# Designing a minibinder for a HAD-superfamily hydrolase

The starting design is a 64-residue minibinder that lays a three-stranded sheet against a subfamily IA, variant 1 HAD-superfamily hydrolase from Candidatus Kaiserbacteria. Every structure and binding outcome here is computed rather than measured.

Target: MSKIKAIVFDWDGVIVDSMPMIALAIQETAASYGVQIAIPEIFVKFSQPKEAFYKSIGVKAESKEELNARHAAGDDKYLINTRLFSDVRLIIKKLREKGINLGIATQRMDTGKVAIRNEIEAHGLQMFFPFENTLGGEVKKEQKLLLLAKKFGITPSELLFVGDLPSDISAAKKAGVKSAAIARHESGKARLKAMKPDYFLDSLTNLLAIC

Starting design: MKVLYFEKKYPKREPTEEEKKEYAKKQKEKAEKKGYKVIQTFVYQIYNPLEKEYEVVVYIIVEE

Co-folded model of the target and the binder:
Amino acid sequence: MSKIKAIVFDWDGVIVDSMPMIALAIQETAASYGVQIAIPEIFVKFSQPKEAFYKSIGVKAESKEELNARHAAGDDKYLINTRLFSDVRLIIKKLREKGINLGIATQRMDTGKVAIRNEIEAHGLQMFFPFENTLGGEVKKEQKLLLLAKKFGITPSELLFVGDLPSDISAAKKAGVKSAAIARHESGKARLKAMKPDYFLDSLTNLLAIC
Amino acid sequence: MKVLYFEKKYPKREPTEEEKKEYAKKQKEKAEKKGYKVIQTFVYQIYNPLEKEYEVVVYIIVEE
Repeated sequence: MSKIKAIVFDWDGVIVDSMPMIALAIQETAASYGVQIAIPEIFVKFSQPKEAFYKSIGVKAESKEELNARHAAGDDKYLINTRLFSDVRLIIKKLREKGINLGIATQRMDTGKVAIRNEIEAHGLQMFFPFENTLGGEVKKEQKLLLLAKKFGITPSELLFVGDLPSDISAAKKAGVKSAAIARHESGKARLKAMKPDYFLDSLTNLLAIC
Repeated sequence: MKVLYFEKKYPKREPTEEEKKEYAKKQKEKAEKKGYKVIQTFVYQIYNPLEKEYEVVVYIIVEE
């Protein structure tokens, strides 16, 4: 059994309490294409890649670039002043004290007002998630995980990825990385459990027993 | 539209489902009394390991 030597986190819905704002941004983007979708439906259905999600609800964009621009504008509008989940600061500090390498793999964009590196800085978390260990933007999440495992000098099976979407669990499996699912909202639990993650977390505190 | 945030601390025990619903209802009613149109309410709980207490978090999406 491989020992976990690094933990990589998704950002939104894991570290920052941002899903209400993201759902609102997605609803506004869908509406700009003439598609109505309720906020609770977004909470239940959204997963990456975002293009497939929008297509599945009937959005017909002229191009991937146009869709991404509208999606990013929604994020810039609504993702200002996010809050950390209250189990984050203490637990990431304790994991670092145990010698665990820490990183971020997110589909949050690398540019714009709410770019991942700007938000890490705004929350004062650079000492735990240095920019060299933070991968955002459109690169596939399984590729980000493999890049981070290589950067940490470990095998994929020694990396744990913590995510809140079915696509996070799928990405970990494709990369040969251990998966931990966390459902911050009750509505997400069933679909995450169906993905059969290696761990299902009630809170980030559970990571202390795993590592 | 905008998103309002509320929290209530439970220092000695986990909140019940009824307590979460009651807290969310109270915050919705306060927002409505201030003139907001409430679009959606989110309620969840989280354990705060630093303060060793449960918290109930309510987000409310509103239109002015």

The binder's F42, Y44 and Y59 cover the target's D17 and P20, with both tyrosines hydrogen bonding to D17. Its Y5 rests against target R83, and its loop residues P49 and L50 reach target L90. Each design mutates the parent, the best binder so far.

## The sheet and its connecting loop

Are Y to I at position 5, F to W at 42 and Y to H at 44 bad news for binding?

Yes, predicted binding is far weaker. Binder I5 adds contact with target M21, but W42 loses target I39 and F43. The smaller H44 keeps its hydrogen bond to target D17 while leaving F85. Thinner packing along strand 2 may be responsible.

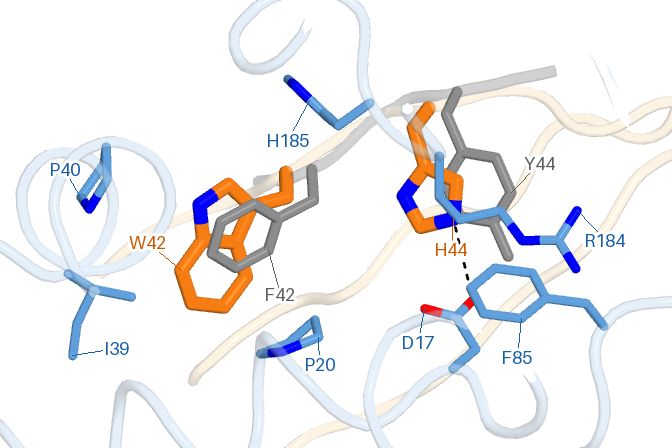
F to W at 42 and Y to H at 44 near target D17, P20 and H185, with old side chains gray, new ones orange and target residues blue. Each close-up shows one of several predicted models, with close polar atoms joined by dashes; the text goes by what most predictions agree on, which may be fewer bonds.

Would Y to W at position 5, I to L at 46 and Y to V at 59 loosen the binder's grip?

No, its predicted grip tightens, and this design becomes the parent. The pose shifts, and binder W5 spreads across target D17, M21, T82 and R83, hydrogen bonding to the N81 backbone. Binder L46 stays against target F85, while V59 gives up both hydrogen bonds to target D17. The broad indole may compensate, though no mutation is tested alone.

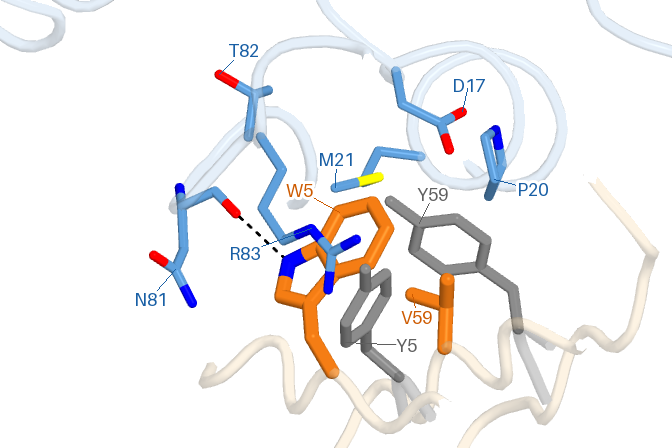
Y to W at 5 and Y to V at 59 near target D17, M21 and R83.

Could Y to T at position 47, N to S at 48 and P to Y at 49 boost affinity?

No, predicted affinity drops sharply. Binder T47 and S48 leave target S86, and Y49 trades proline's contacts with target D87, S203 and T205 for D202. Binder L50 also comes away, suggesting that proline's rigidity helps seat this loop.

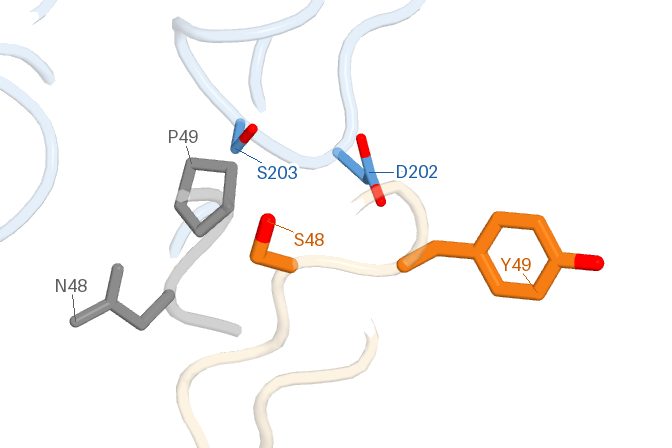
P to Y at 49 and N to S at 48 near target D202 and S203, with the old binder laid onto the new pose.

How does affinity change with W to F at position 5, E to S at 7 and I to V at 61?

Predicted affinity holds about steady, and the parent stays. Binder F5 retains only target M21, S7 loses the salt bridge to target R83, and V61 keeps just target L24. New contacts, including binder V3 with target L24 and Y78, may offset these losses. Neither the indole nor the salt bridge appears indispensable.

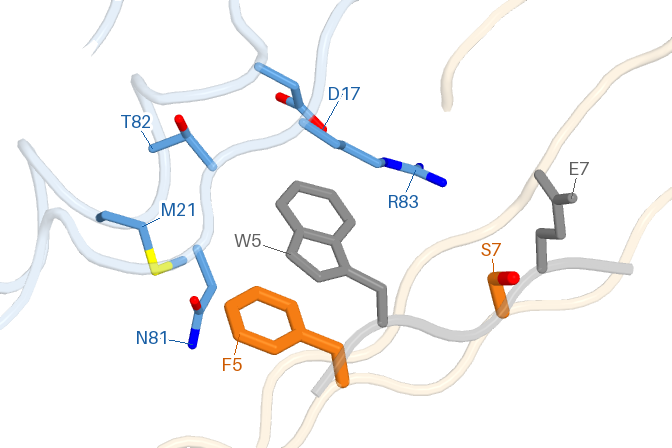
W to F at 5 and E to S at 7 near target M21, N81 and R83.

What do E to D at position 7, Y to R at 44 and L to I at 46 do to complex formation?

It is predicted to be strongly disfavoured. Binder D7 preserves the salt bridge to target R83, and R44 forms one with target D17. However, the tyrosine's packing on target P20 and H185 disappears, and I46 only grazes the surface. Charge pairing seems a poor substitute for a well-seated ring.

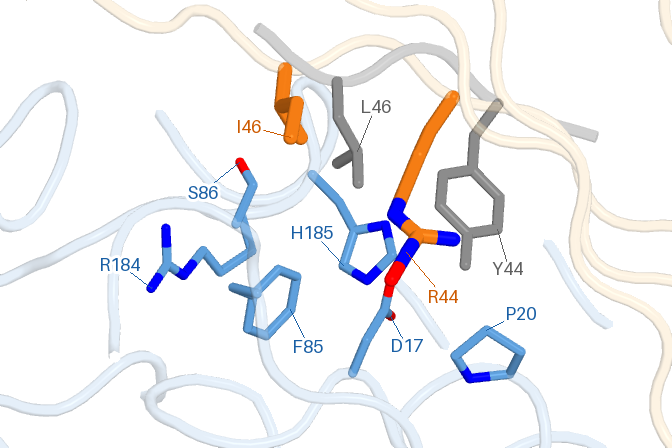
Y to R at 44 and L to I at 46 near target D17, F85 and H185.

Do Y to D at position 44, L to Y at 50 and I to V at 61 spell trouble for binding?

Yes, predicted binding is much worse. The complex cannot be modelled reliably, so its contacts are unknown. Repulsion between binder D44 and target D17 is plausible, as is crowding from Y50 near target L90.

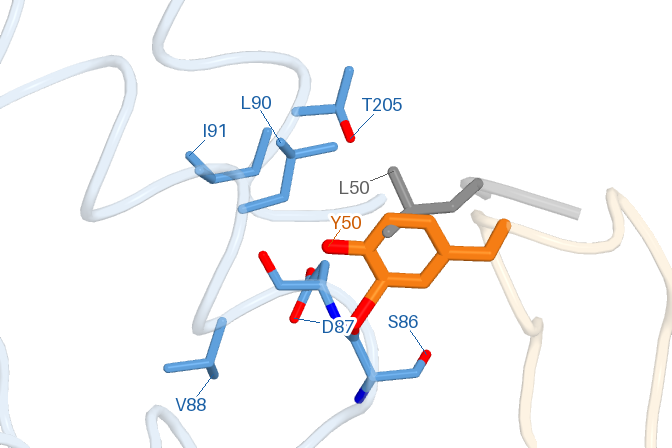
L to Y at 50 with target S86, D87, L90 and T205.

## Along strands 1 and 2

With W to R at position 5, Q to A at 27 and L to I at 46, would the binder lose grip?

Yes, its modelled grip loosens greatly. Binder R5 replaces the indole's broad contact with a positive charge beside target R83, probably a repulsive pairing. Binder I46 merely brushes target F85. The binder's position 27, in its helix, has no steady contact before or after.

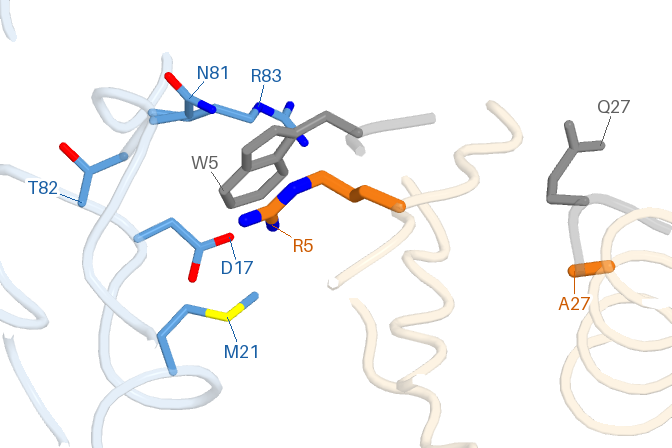
W to R at 5 and Q to A at 27, with target D17, M21 and R83.

Might Q to Y at position 40, F to L at 42 and N to Q at 48 strengthen binding?

No, binding is expected to weaken greatly. Binder Y40 and Q48 gain hydrogen bonds to target Q27 and S86, respectively, while L42 exchanges target I39 for L24. Binder P49 slips off target D87 and T205, and the lost packing may outweigh the polar gains.

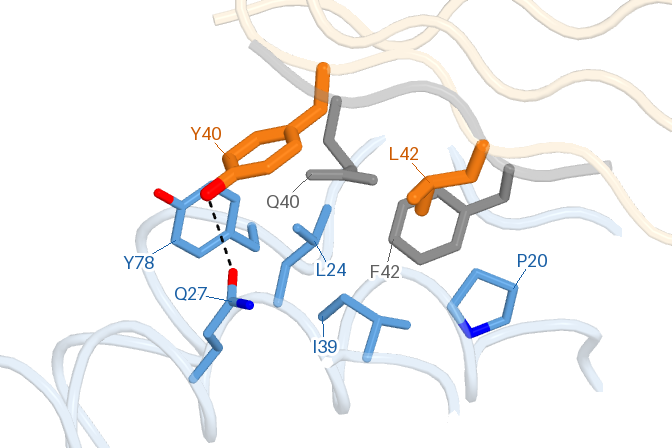
F to L at 42 and Q to Y at 40 near target P20, L24, Q27 and I39.

What happens to affinity with E to A at position 7, I to S at 39 and P to K at 49?

Predicted affinity falls steeply. Binder A7 cannot pair with target R83, and S39 loses a marginal contact with target L24. Binder K49 forms a salt bridge to target D202 but leaves D87 and T205. Since an earlier design tolerates losing E7, the proline is a likelier suspect.

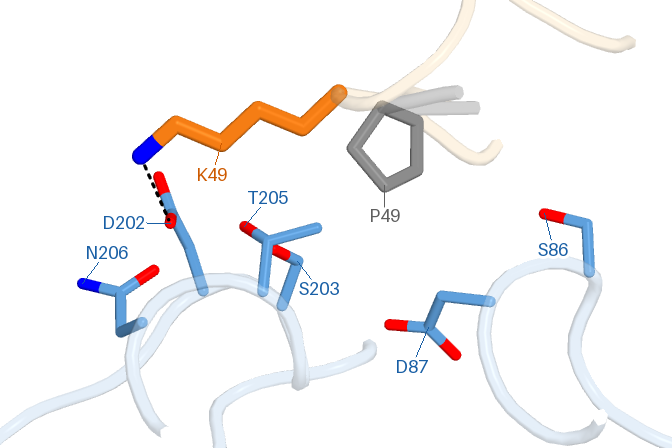
P to K at 49 near target D87, D202, S203 and T205.

How does the complex fare with W to R at position 5, L to I at 46 and L to V at 50?

Its formation is predicted to be much less favourable. Binder R5 now pairs with target D17 but remains close to R83. Binder I46 keeps target F85, whereas the shorter V50 loses target L90. Arginine appears ill-suited here even with an acidic partner.

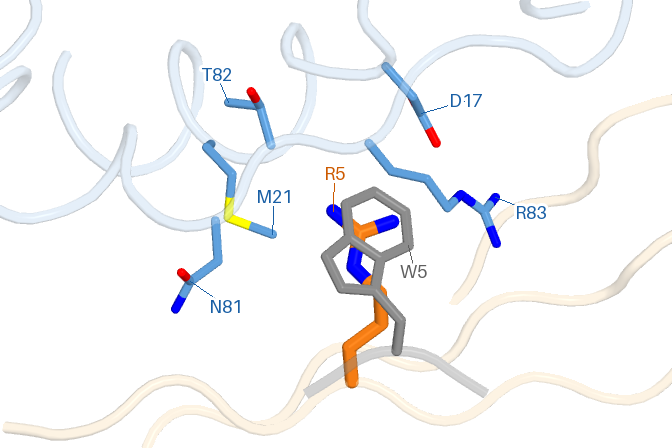
W to R at 5 near target D17, M21 and R83.

## The N-terminal edge and the scaffold

Are M to F at position 1, K to R at 2 and N to Q at 48 harmful to binding?

Yes, the predicted loss is large. Binder F1 keeps methionine's contacts with target K77 and Y78, R2 still skims target I80, and Q48 hydrogen bonds to target S86 where asparagine simply rested. These contacts do not explain the drop.

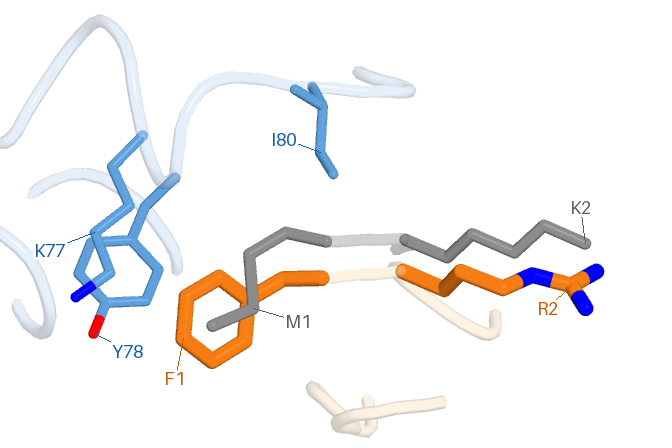
M to F at 1 and K to R at 2 near target K77, Y78 and I80.

Would V to L at position 3, I to V at 39 and F to T at 42 relax the binder's hold?

Yes, its predicted hold is far looser. Binder L3 still touches target M21 and I80 but loses the backbone hydrogen bond to N81. Binder V39 makes no steady contact, and the small T42 no longer reaches target I39. Both strands may sit less snugly.

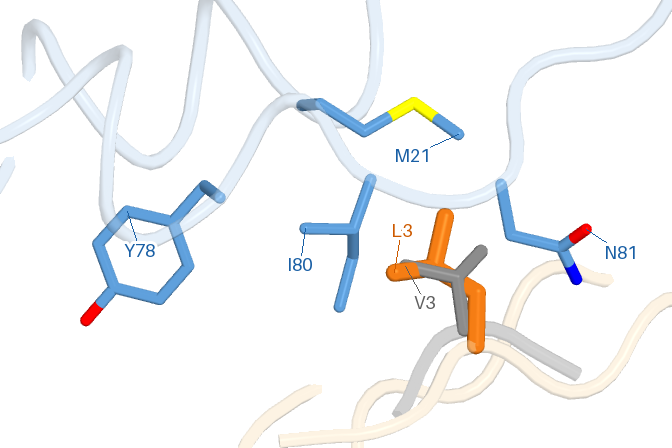
V to L at 3 near target M21, I80 and N81.

Could E to K at position 14, E to Q at 53 and V to A at 56 improve binding?

Yes, predicted binding improves, and this design becomes the parent. None of these residues steadily touches the target before or after, although binder V3 gains packing against target N81. An indirect effect of charge or sheet shape is possible, but the contacts leave the cause unclear.

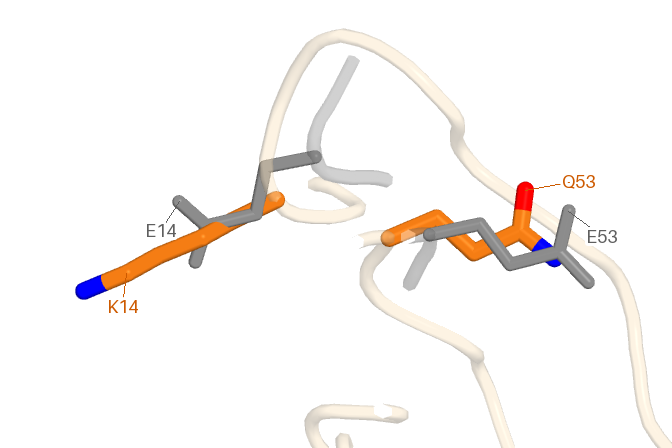
E to K at 14 and E to Q at 53, with no target residue close enough to draw.

How does affinity respond to V to I at position 3, P to G at 49 and I to V at 60?

Predicted affinity falls a long way. Binder I3 leaves target M21, I80 and N81, and G49 scarcely meets target S203 and T205. Binder position 60 stays out of contact. Flexible glycine may unseat the loop and disturb the whole pose.

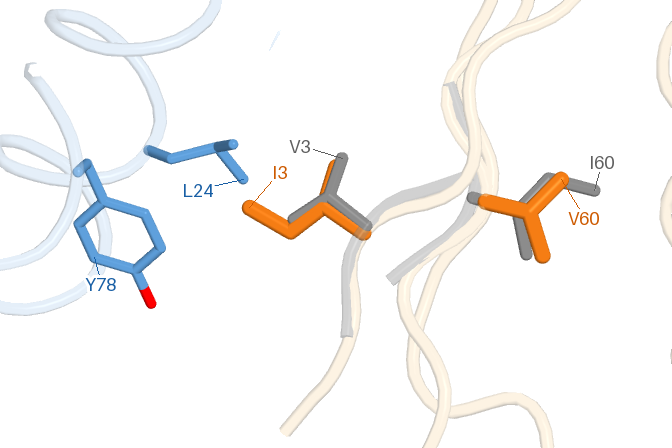
V to I at 3 and I to V at 60, with target L24 and Y78 and the old binder laid onto the new pose.

What do V to I at position 3, L to V at 50 and I to V at 60 mean for complex formation?

It is predicted to be disfavoured. Binder I3 keeps valine's contacts this time, but V50 only grazes target D87 and L90. The milder decline, with P49 retained, fits a role for proline, while leucine's reach may also matter.

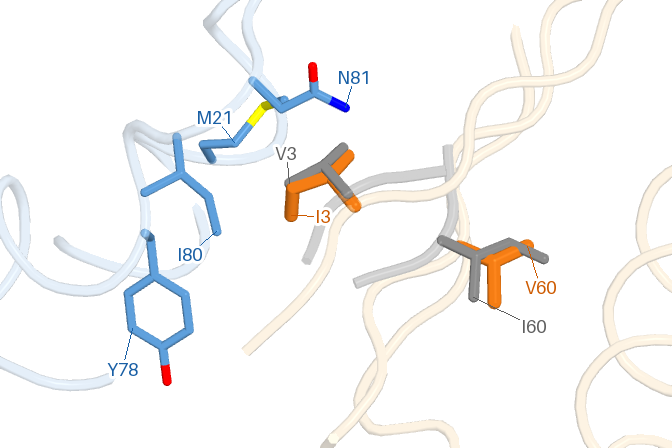
V to I at 3 and I to V at 60, with target M21, I80 and N81.

Are V to I at position 3, T to A at 41 and V to A at 43 a setback for binding?

Yes, predicted binding weakens. Binder I3 keeps its packing but loses the backbone hydrogen bond to target N81. Positions 41 and 43 make no steady contact, but alanine favours strands less than threonine or valine and may weaken the sheet.

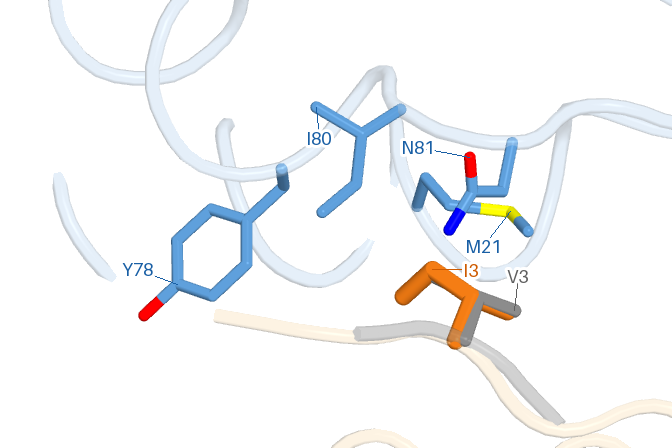
V to I at 3 near target M21, I80 and N81.

## What this target wants

The best design carries W5, K14, L46, Q53, A56 and V59, and is predicted, in a confidently modelled pose, to bind better than the start.

Final design: MKVLWFEKKYPKRKPTEEEKKEYAKKQKEKAEKKGYKVIQTFVYQLYNPLEKQYEAVVVIIVEE

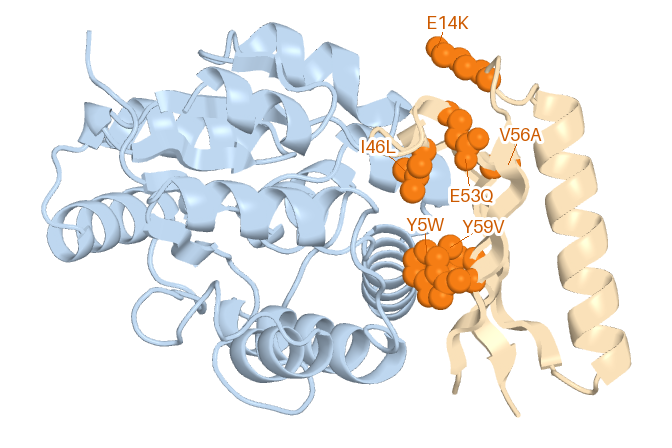
The final complex, with the target pale blue, the binder pale orange and side chains that differ from the start as orange spheres.

The predictions favor an aromatic residue at binder position 5 against target M21, with compact V3 lying along target I80 and N81. On strand 2, they favor F42 bridging target P20 and I39, Y44 combining ring packing with a hydrogen bond to target D17, and L46 against target F85. In the loop, they favor rigid P49 and a leucine at 50 that reaches target L90.

They argue against arginine at binder position 5, charged residues at 44, larger residues at 3, and replacing N48 or P49. Because mutations come in groups, these preferences are inferences, but in the predictions new salt bridges and hydrogen bonds repeatedly fail to make up for lost packing.